# Tuning a minibinder against a bacterial ATP-binding protein

The starting design was a 66-residue minibinder that laid a three-stranded sheet against its target, an ATP-binding protein from Alphaproteobacteria (possibly just one domain of it). All structures and binding effects described here were computed, and none is an experimental finding.

Target sequence: MTRRASERFSLAAADIQTAVAWIAAQADALGATQRQSFGAQLCAEEILVNAIRHGGRSRLTLSVMLESLPDRLRLTLEDDGAAFDLAAAPERRTDASLDESRPGGWGLSLVRRFAARIDYRRTESGNRLILDFSRESDP

Starting binder: MTEPQKIAAEKTRKFFEARGKKVLSIGVYEMRDNYGELIYVITVDHKPRDEPGSRVIRKFVVPPVQ

Computed backbone of the complex, before any changes:
């Protein structure tokens, strides 16, 4: 049986950590591995920062779903913001560490480093992004 | 912690302290990314130094120190 948790948020930039903390708690409750949990949190933060920045508004309506599947943790993010296709975004940082001007440090390349699968769609009401995190790193 | 991990943690503490934060704890975790590369995930529990405020835990990725 697939287990899942979902929640709806209204977020400004200052509130992003509320959604990230919820993801952490639910990933733990669903039995996610440490890698899956960190991947979901790190990716969610980076995606949400960019969604608010590119959306041209001060608040974002966000629906978050986590699903425990047999071989993966699935994170689904749906927002009402402007179109933002993560897969089309240019690669930005190649060197490490703390990005003094941006949270996350690695920019959107972080998603490619942790998510095993990325599926973006523009919907009638906004954006839907599905990320899969494998139970182990696949070669 | 290994010496490279300690270096990464101390660099992180200095980064947050320079920005007016009080660092309450730091964790360093090693993981492999999708490309097989060793990376550190650093967790920082921190708050504003000189004012009341909620604790915030921020996580981010750095490459290991060479």
């Amino acid at each position: 049986m697939t287990r899942r948790a979902s929640e709806r948020f209204s977020l400004a930039a200052a509130d992003i950590q509320t959604a990230v903390a919820w993801i952490a708690a639910q990933a733990d409750a669903l039995g996610a591995t440490q890698r899956q949990s960190f991947g979901a949190q790190l990716c969610a933060e980076e995606i949400l920062v960019n969604a608010i920045r590119h959306g041209g508004r001060s608040r974002l309506t966000l629906s978050v779903m986590l699903e425990s599947l047999p071989d993966r943790l699935r994170l689904t993010l749906e927002d009402d913001g402007a179109a933002f296709d993560l897969a089309a975004a240019p690669e930005r940082r190649t060197d490490a560490s703390l990005d003094e001007s941006r949270p996350g440090g690695w920019g959107l390349s972080l998603v490619r480093r942790f998510a095993a699968r990325i599926d973006y769609r523009r919907t009638e009401s906004g954006n839907r992004l599905i990320l899969d995190f494998s139970r182990e790193s696949d070669p | 912690m290994t010496e490279p991990q300690k270096i990464a943690a101390e660099k992180t503490r200095k980064f947050f302290e320079a920005r007016g934060k009080k660092v309450l704890s730091i964790g360093v975790y090693e993981m492999r990314d999708n490309y097989g590369e060793l990376i550190y995930v650093i967790t920082v529990d921190h708050k504003p130094r000189d004012e009341p405020g909620s604790r915030v835990i921020r996580k981010f990725v750095v490459p290991p120190v060479q």

The binder's Tyr29, Met31, Val41, Thr43 and Lys59 surrounded Phe38 on a target helix, while its Ile39 and Val61 met the target's Phe114. At one end of the sheet, binder Asp33, Asn34 and Tyr35 gathered around target Arg113. Binder Arg58 formed a salt bridge with target Glu45, and Val61 and Pro63 reached target Trp106.

Each step below was made on, and compared with, the best design up to that point, called the reference. Replacements always refer to the binder.

## 1. p.Phe15Lys, p.Thr43Val, p.Ile57Thr and p.Phe60Leu

Phe15, in the binder's helix, had no lasting contact, and Thr43 rested on target Phe38. On the third strand, Ile57 grazed target Gln17, and Phe60 brushed target Leu42 and Gly104.

The modelled interaction got stronger, and this design became the reference. The binder repositioned, with Leu60 against target Leu98, Lys15 just reaching Glu100 and Thr57 still grazing Gln17. Binder Asn34 traded a hydrogen bond to the target's Arg113 backbone for one to Phe114, and the Arg58 salt bridge and Val61's hydrogen bond to Trp106 disappeared. Val43 offered target Phe38 a methyl in place of a hydroxyl, plausibly a better match, though no single replacement could be credited.

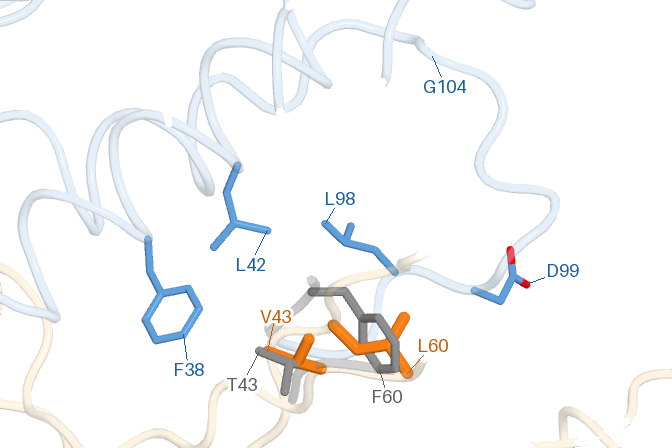
p.Phe60Leu and p.Thr43Val near target Phe38, Leu42 and Leu98, with old side chains in gray, new ones in orange and target residues in blue. Dashes in these pictures mark polar contacts in a single prediction; a bond that most other predictions lack is treated as absent in the text.

## 2. p.Val65Ala

Val65 sat in the binder's tail and did not engage the target. Predicted binding stayed about level, so the reference stood. Alanine made no contact either, which probably explained the indifference.

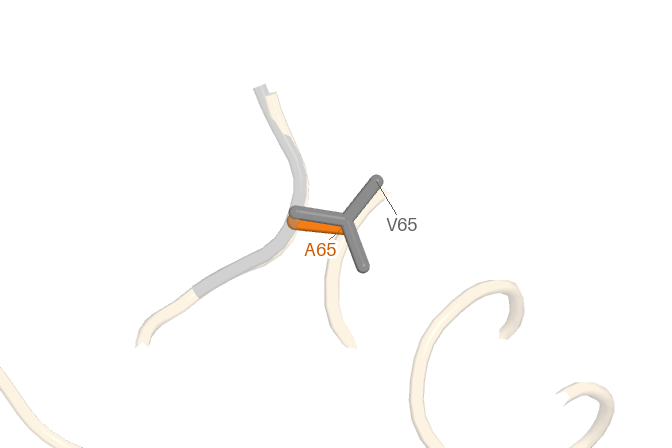
p.Val65Ala, with no target residue close enough to draw.

## 3. p.Met31Ile, p.Asn34Ala, p.Arg58Leu and p.Leu60Gly

Met31 lay against target Arg35 and Phe38. Asn34 hydrogen-bonded to target Arg35 and to the backbone from Arg112 through Ala115. Arg58 skimmed the target's Glu100–Arg102 loop, and Leu60 met its Leu98.

The variant was a far poorer predicted binder and was dropped. It could not be placed reliably on the target. Alanine lacks the amide that let Asn34 both donate and accept hydrogen bonds, making it a natural suspect, but glycine could also have loosened the third strand.

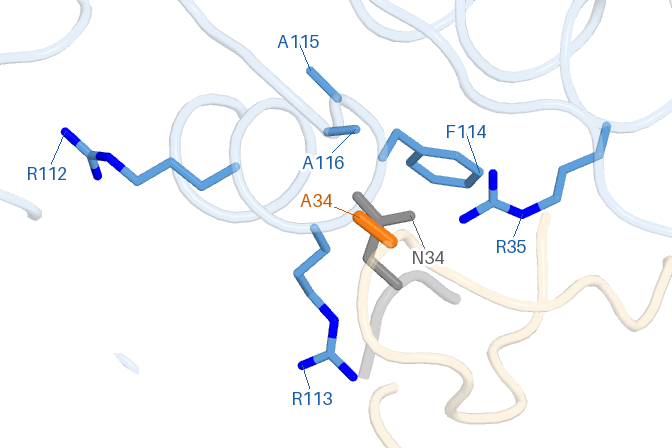
p.Asn34Ala beside target Arg35 and the stretch from Arg112 to Ala116.

## 4. p.Thr57Ser

Thr57 made only glancing contact with target Gln17. Serine was computed to be unfavorable, and threonine stayed. The light touch survived, so contacts did not explain the loss. Threonine, like the original isoleucine, is beta-branched and may have supported the strand better.

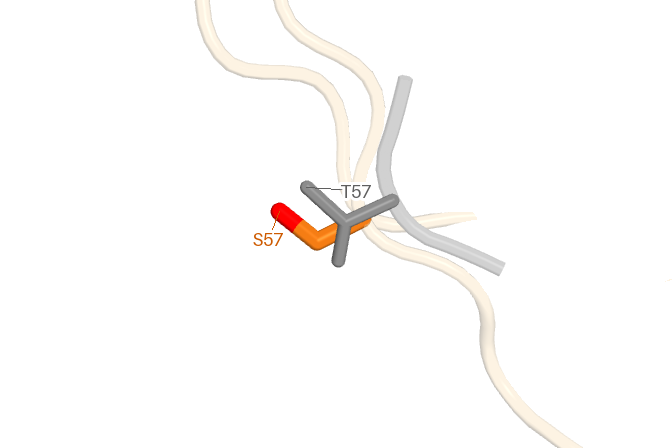
p.Thr57Ser, with no target residue within drawing distance.

## 5. p.Ile39Gly

Ile39, on the binder's middle strand, leaned on target Phe114. Predicted binding was much weaker with glycine, which was discarded. No dependable bound arrangement emerged. Removing the side chain probably both uncovered the target's aromatic ring and destabilized the binder's sheet.

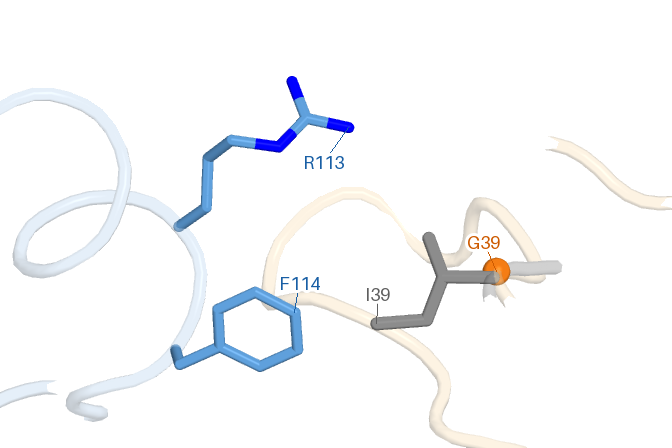
p.Ile39Gly next to target Arg113 and Phe114.

## 6. p.Glu30Leu, p.Asp50Ser, p.Leu60Phe and p.Pro63Val

Of these residues, only Leu60 was engaged, against target Leu98. Pro63 had lost its hold on target Trp106 in step 1.

The set was expected neither to help nor to hurt, and the reference was unchanged. The binder moved, bringing Phe60 onto target Phe38, Gln41 and Leu42, and Val63 lightly against Ala96 and Leu98. Binder Lys59 gained a salt bridge to target Glu45 but left Phe38, so gains and losses may have cancelled.

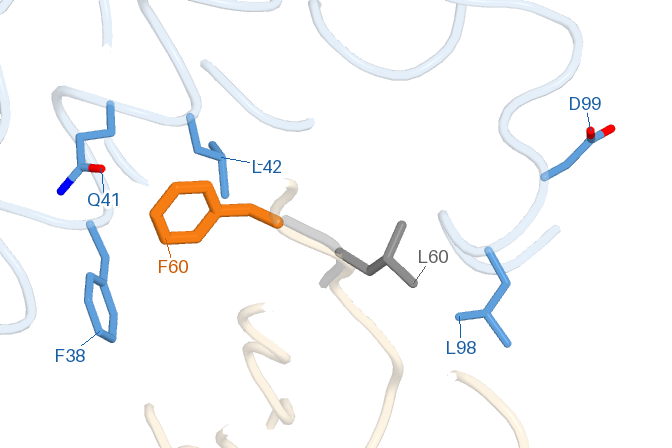
p.Leu60Phe among target Phe38, Gln41, Leu42 and Leu98.

## 7. p.Tyr29Met

Tyr29, on the first strand, covered target Gln34 and Phe38. Methionine was expected to hurt badly and was not kept. The complex no longer had a trustworthy placement. A flexible chain was probably a poor substitute for a broad, rigid ring beside the target's phenylalanine.

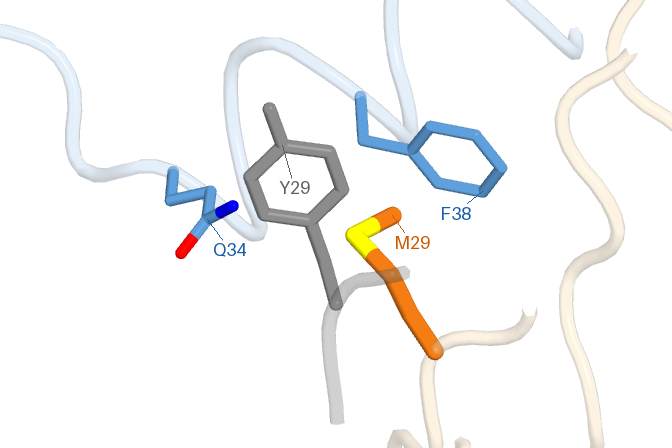
p.Tyr29Met facing target Gln34 and Phe38.

## 8. p.Arg32Asn, p.Tyr35Ile, p.Leu60Phe and p.Val61Gln

Arg32 hydrogen-bonded through its backbone to target Arg35, and Tyr35 lay along target Arg112 and Arg113. Leu60 touched target Leu98, while Val61 sat against Leu42 and Phe114.

The modelled interaction got far weaker, leaving the reference in place. The binder's position became too uncertain to assign contacts. Polar glutamine in a hydrophobic patch was one plausible cause, and losing the ring at binder position 35 was another.

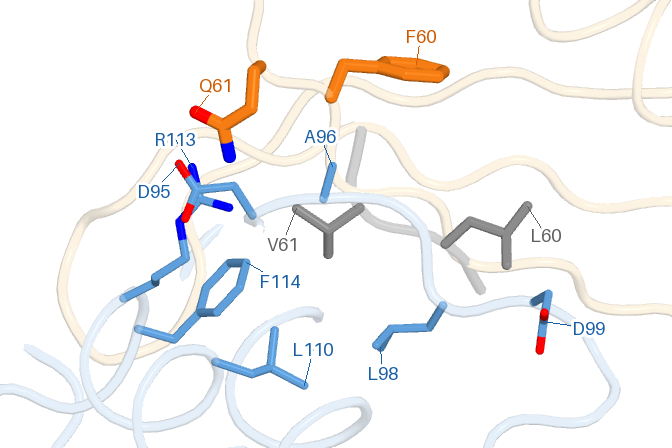
p.Val61Gln and p.Leu60Phe, with the variant laid onto the earlier design's pose near target Leu98, Leu110 and Phe114.

## 9. p.Arg58Leu

Arg58 brushed target Glu100, Ser101 and Arg102. Leucine alone made a poorer predicted binder and was set aside. It lost those contacts and gained none. A long, positive side chain may have suited this polar, partly acidic neighborhood even without a stable salt bridge.

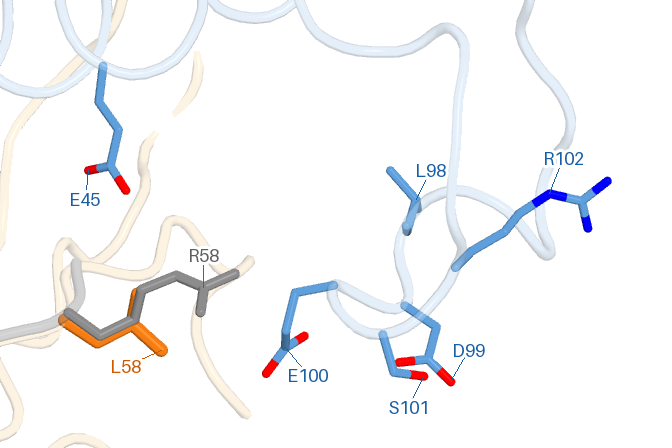
p.Arg58Leu near target Glu45, Glu100, Ser101 and Arg102.

## 10. p.Lys59Tyr

Lys59 stretched across target Phe38, Gln41 and Leu42, hydrogen-bonding to Gln41. With tyrosine, predicted binding fell sharply, so lysine remained. The ring kept the same partners and even a hydrogen bond to Gln41, leaving the drop unexplained by contacts. Lost positive charge near target Glu45, or added bulk, may have mattered.

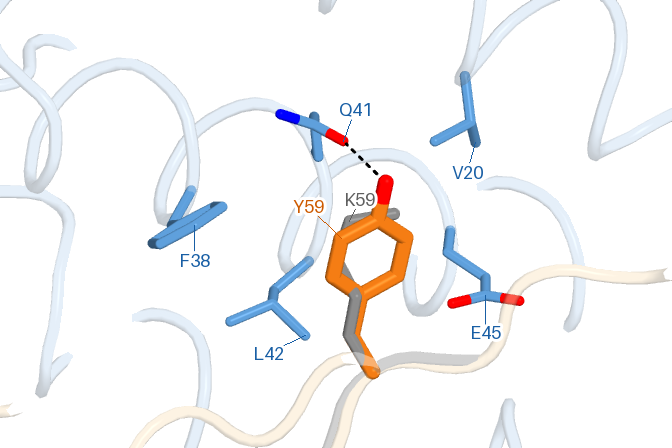
p.Lys59Tyr with target Phe38, Gln41, Leu42 and Glu45.

## 11. p.Lys15Arg, p.Tyr35Phe, p.Arg58Gln and p.Lys59Val

Lys15 and Arg58 grazed the target loop around Glu100. Tyr35 rested on target Arg112 and Arg113, and Lys59 spanned Phe38, Gln41 and Leu42.

Together these were computed to be unfavorable and were not carried forward. As the binder shifted, Phe35 held its contacts, Arg15 had none and Gln58 just reached target Glu45. Val59 kept Phe38 and Leu42 but lost Gln41. Removing positive charge from the third strand was a possible cause, consistent with steps 9 and 10.

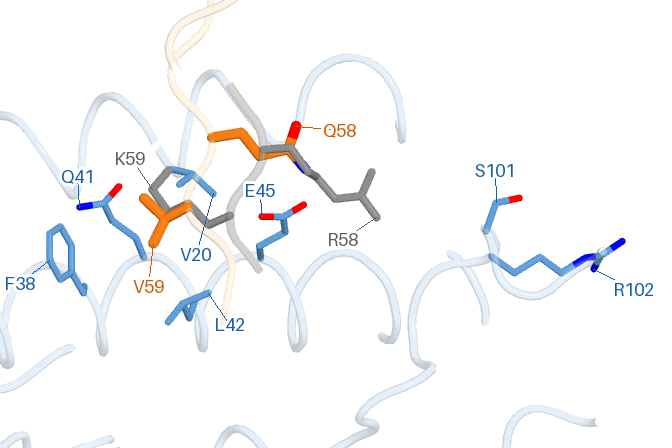
p.Lys59Val and p.Arg58Gln near target Phe38, Gln41, Leu42 and Glu45.

## 12. p.Phe16Tyr, p.Glu30Ile, p.Leu60Phe and p.Val61Ile

Phe16 and Glu30 had no regular target partners. Leu60 met target Leu98, and Val61 met Leu42 and Phe114.

Predicted binding was much weaker, and the set was rejected. No convincing complex was obtained. Isoleucine may have crowded Val61's site, or the replacements away from the interface may have disturbed the binder's fold, but these effects could not be separated.

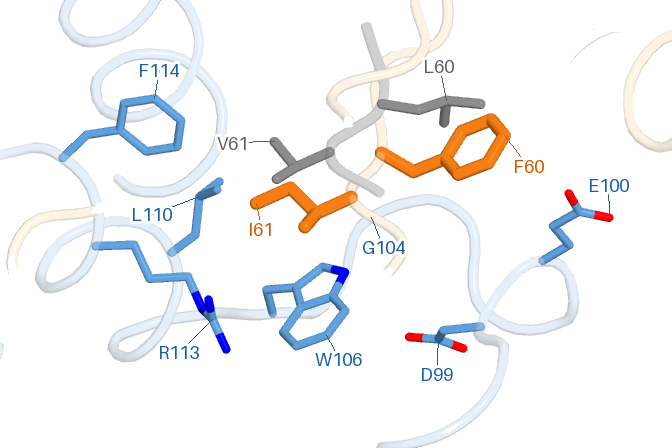
p.Val61Ile and p.Leu60Phe near target Trp106, Leu110 and Phe114.

## 13. p.Tyr35Phe

Tyr35 lay against target Arg112 and Arg113. Removing its hydroxyl left the modelled interaction essentially unchanged, and the reference kept tyrosine. Phenylalanine touched both arginines too, suggesting that the ring supplied the useful contact and that the loss in step 11 arose elsewhere.

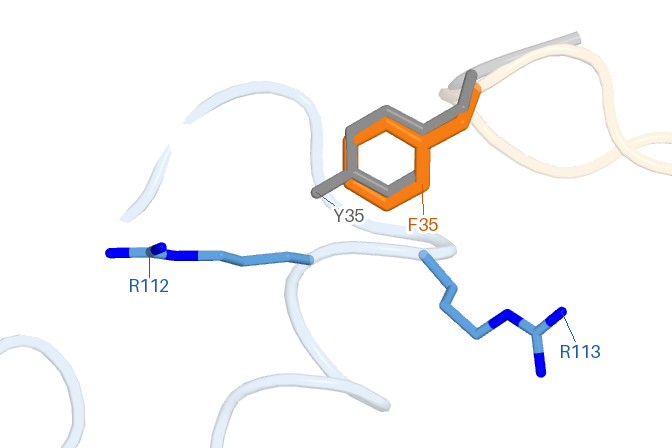
p.Tyr35Phe alongside target Arg112 and Arg113.

## 14. p.Arg32Gln

Arg32 used its backbone to hydrogen-bond with target Arg35. Glutamine was expected to hurt and was not adopted. The bond persisted, as a backbone interaction readily can, so the contacts offered no explanation. Arginine may have contributed through charge or by steadying the binder itself.

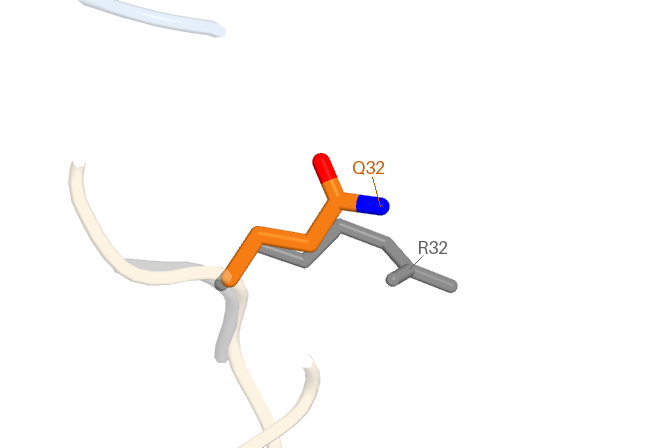
p.Arg32Gln, with no target residue near enough to show.

## 15. p.Lys15Gln

Lys15 only just reached target Glu100. The glutamine variant was about as good a predicted binder as the reference, which was retained. Gln15 settled against target Leu98 instead, suggesting that this peripheral position did not need a charge.

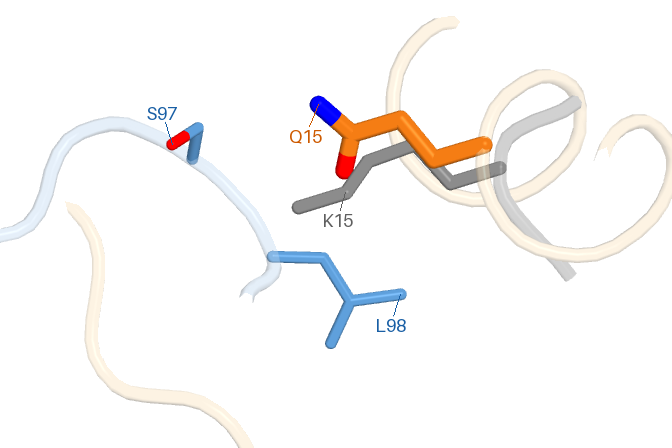
p.Lys15Gln beside target Ser97 and Leu98.

## 16. p.Pro63Tyr

Pro63, near the end of the third strand, had no persistent contact in the reference. The modelled interaction got much stronger with tyrosine, and this variant became the new reference.

Tyr63 had no lasting target contact either, but the binder reseated itself. Its Leu60 now lay on target Phe38, Gln41 and Leu42, Lys59 reached Glu45, and Thr57 pressed against Gln17. Binder Asn34 switched a hydrogen bond back from the target's Phe114 backbone to Arg113, while Met31 let go of target Arg35 and Tyr35 of Arg112.

The benefit was probably indirect. Proline lacks a backbone NH and fits poorly in strands, but valine here brought no net gain among the replacements of step 6, so tyrosine itself may have mattered.

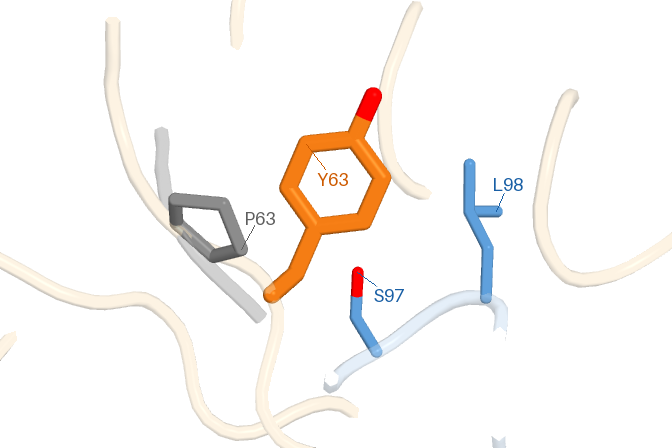
p.Pro63Tyr near target Ser97 and Leu98, with the old binder laid onto the new pose.

## 17. p.Tyr29Phe, p.Met31Phe, p.Leu60Met and p.Pro64Arg

Tyr29, Met31 and Leu60 all touched target Phe38, with Tyr29 also on Gln34 and Leu60 on Gln41 and Leu42. Pro64 had no partner.

This combination was computed to be strongly unfavorable, so the step 16 design stayed. Phe29 and Met60 kept their positions' partners, Phe31 added target Gln34 and Arg35, and Arg64 reached Asp95 and Trp106. Binder Lys11 even gained a salt bridge to target Asp99. However, the binder moved, pulling Thr57 off target Gln17 and Lys59 off Glu45. Extra bulk around Phe38 may have forced a worse fit despite the new contacts.

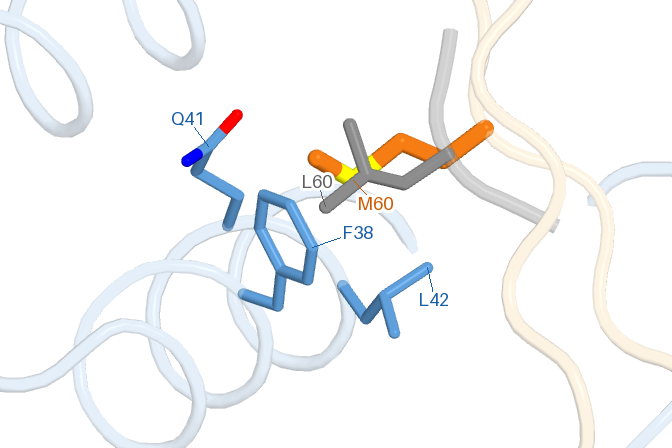
p.Leu60Met against target Phe38, Gln41 and Leu42.

## 18. p.Glu3Pro

Glu3, at the start of the binder's helix, was not part of the interface. Predicted binding hardly changed, and the replacement was not taken up. Proline made no target contact and is often tolerated in a helix's first turn.

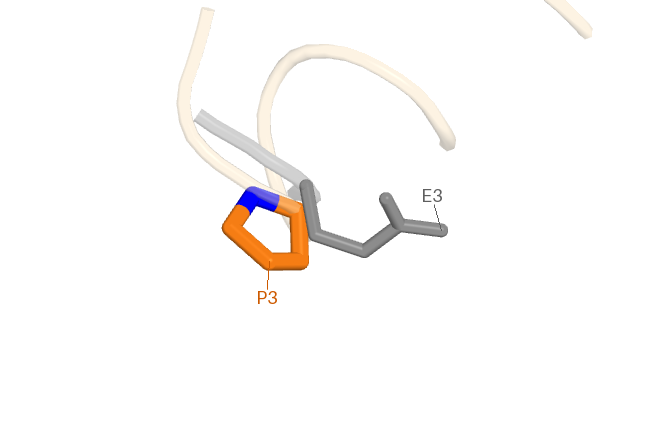
p.Glu3Pro, with no target residue in range.

## 19. p.Lys47Arg

Lys47, on the middle strand, did not engage the target. Arginine was computed to be roughly neutral, so the reference held. It preserved the charge and likewise found no partner. Elsewhere, binder Val62 gained target Trp106 and Leu110 while Thr57 lost Gln17, apparently an even trade.

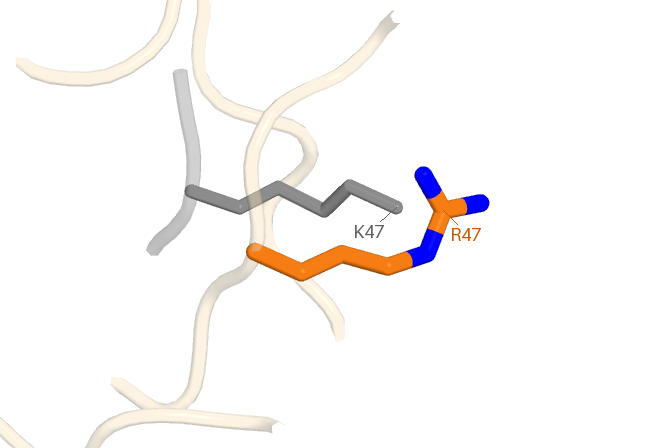
p.Lys47Arg, with no target residue close enough to include.

## The best design and what the predictions favor

The step 16 design was the best overall, a far better predicted binder than the start, with a confidently modelled interface. It carried p.Phe15Lys, p.Thr43Val, p.Ile57Thr, p.Phe60Leu and p.Pro63Tyr.

Final binder: MTEPQKIAAEKTRKKFEARGKKVLSIGVYEMRDNYGELIYVIVVDHKPRDEPGSRVTRKLVVYPVQ

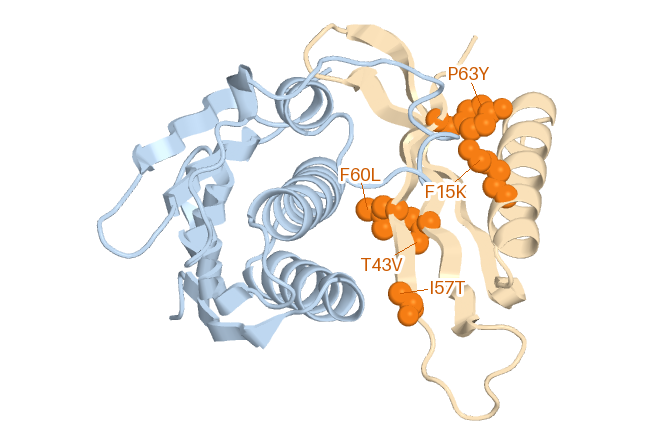
The whole final complex, with the target in pale blue, the binder in pale orange and side chains that differ from the start as orange spheres.

The predictions favored hydrophobic cover over the target's Phe38, Leu42 and Phe114. Binder Tyr29, Met31, Val41, Val43 and Leu60 enclosed Phe38, while Ile39 and Val62 met Phe114. The single replacements pointed to an aromatic ring at position 29 and a substantial nonpolar side chain at 39.

Polar contacts framed that patch. Binder Asn34 hydrogen-bonded to target Arg35 and the backbone around Arg113, though it was never replaced alone. Acidic Asp33 and Glu37 formed salt bridges with target Arg113, and either ring tried at binder position 35 served beside it. Across the patch, binder Lys59 paired with target Glu45. Arginine at 32 and 58, threonine at 57 and tyrosine at 63 were also preferred, for reasons the contacts did not settle.

The predictions argued against stripping side chains from the hydrophobic patch, removing positive charge at positions 32, 58 or 59, and assuming that added contacts would make up for a worse seating of the sheet.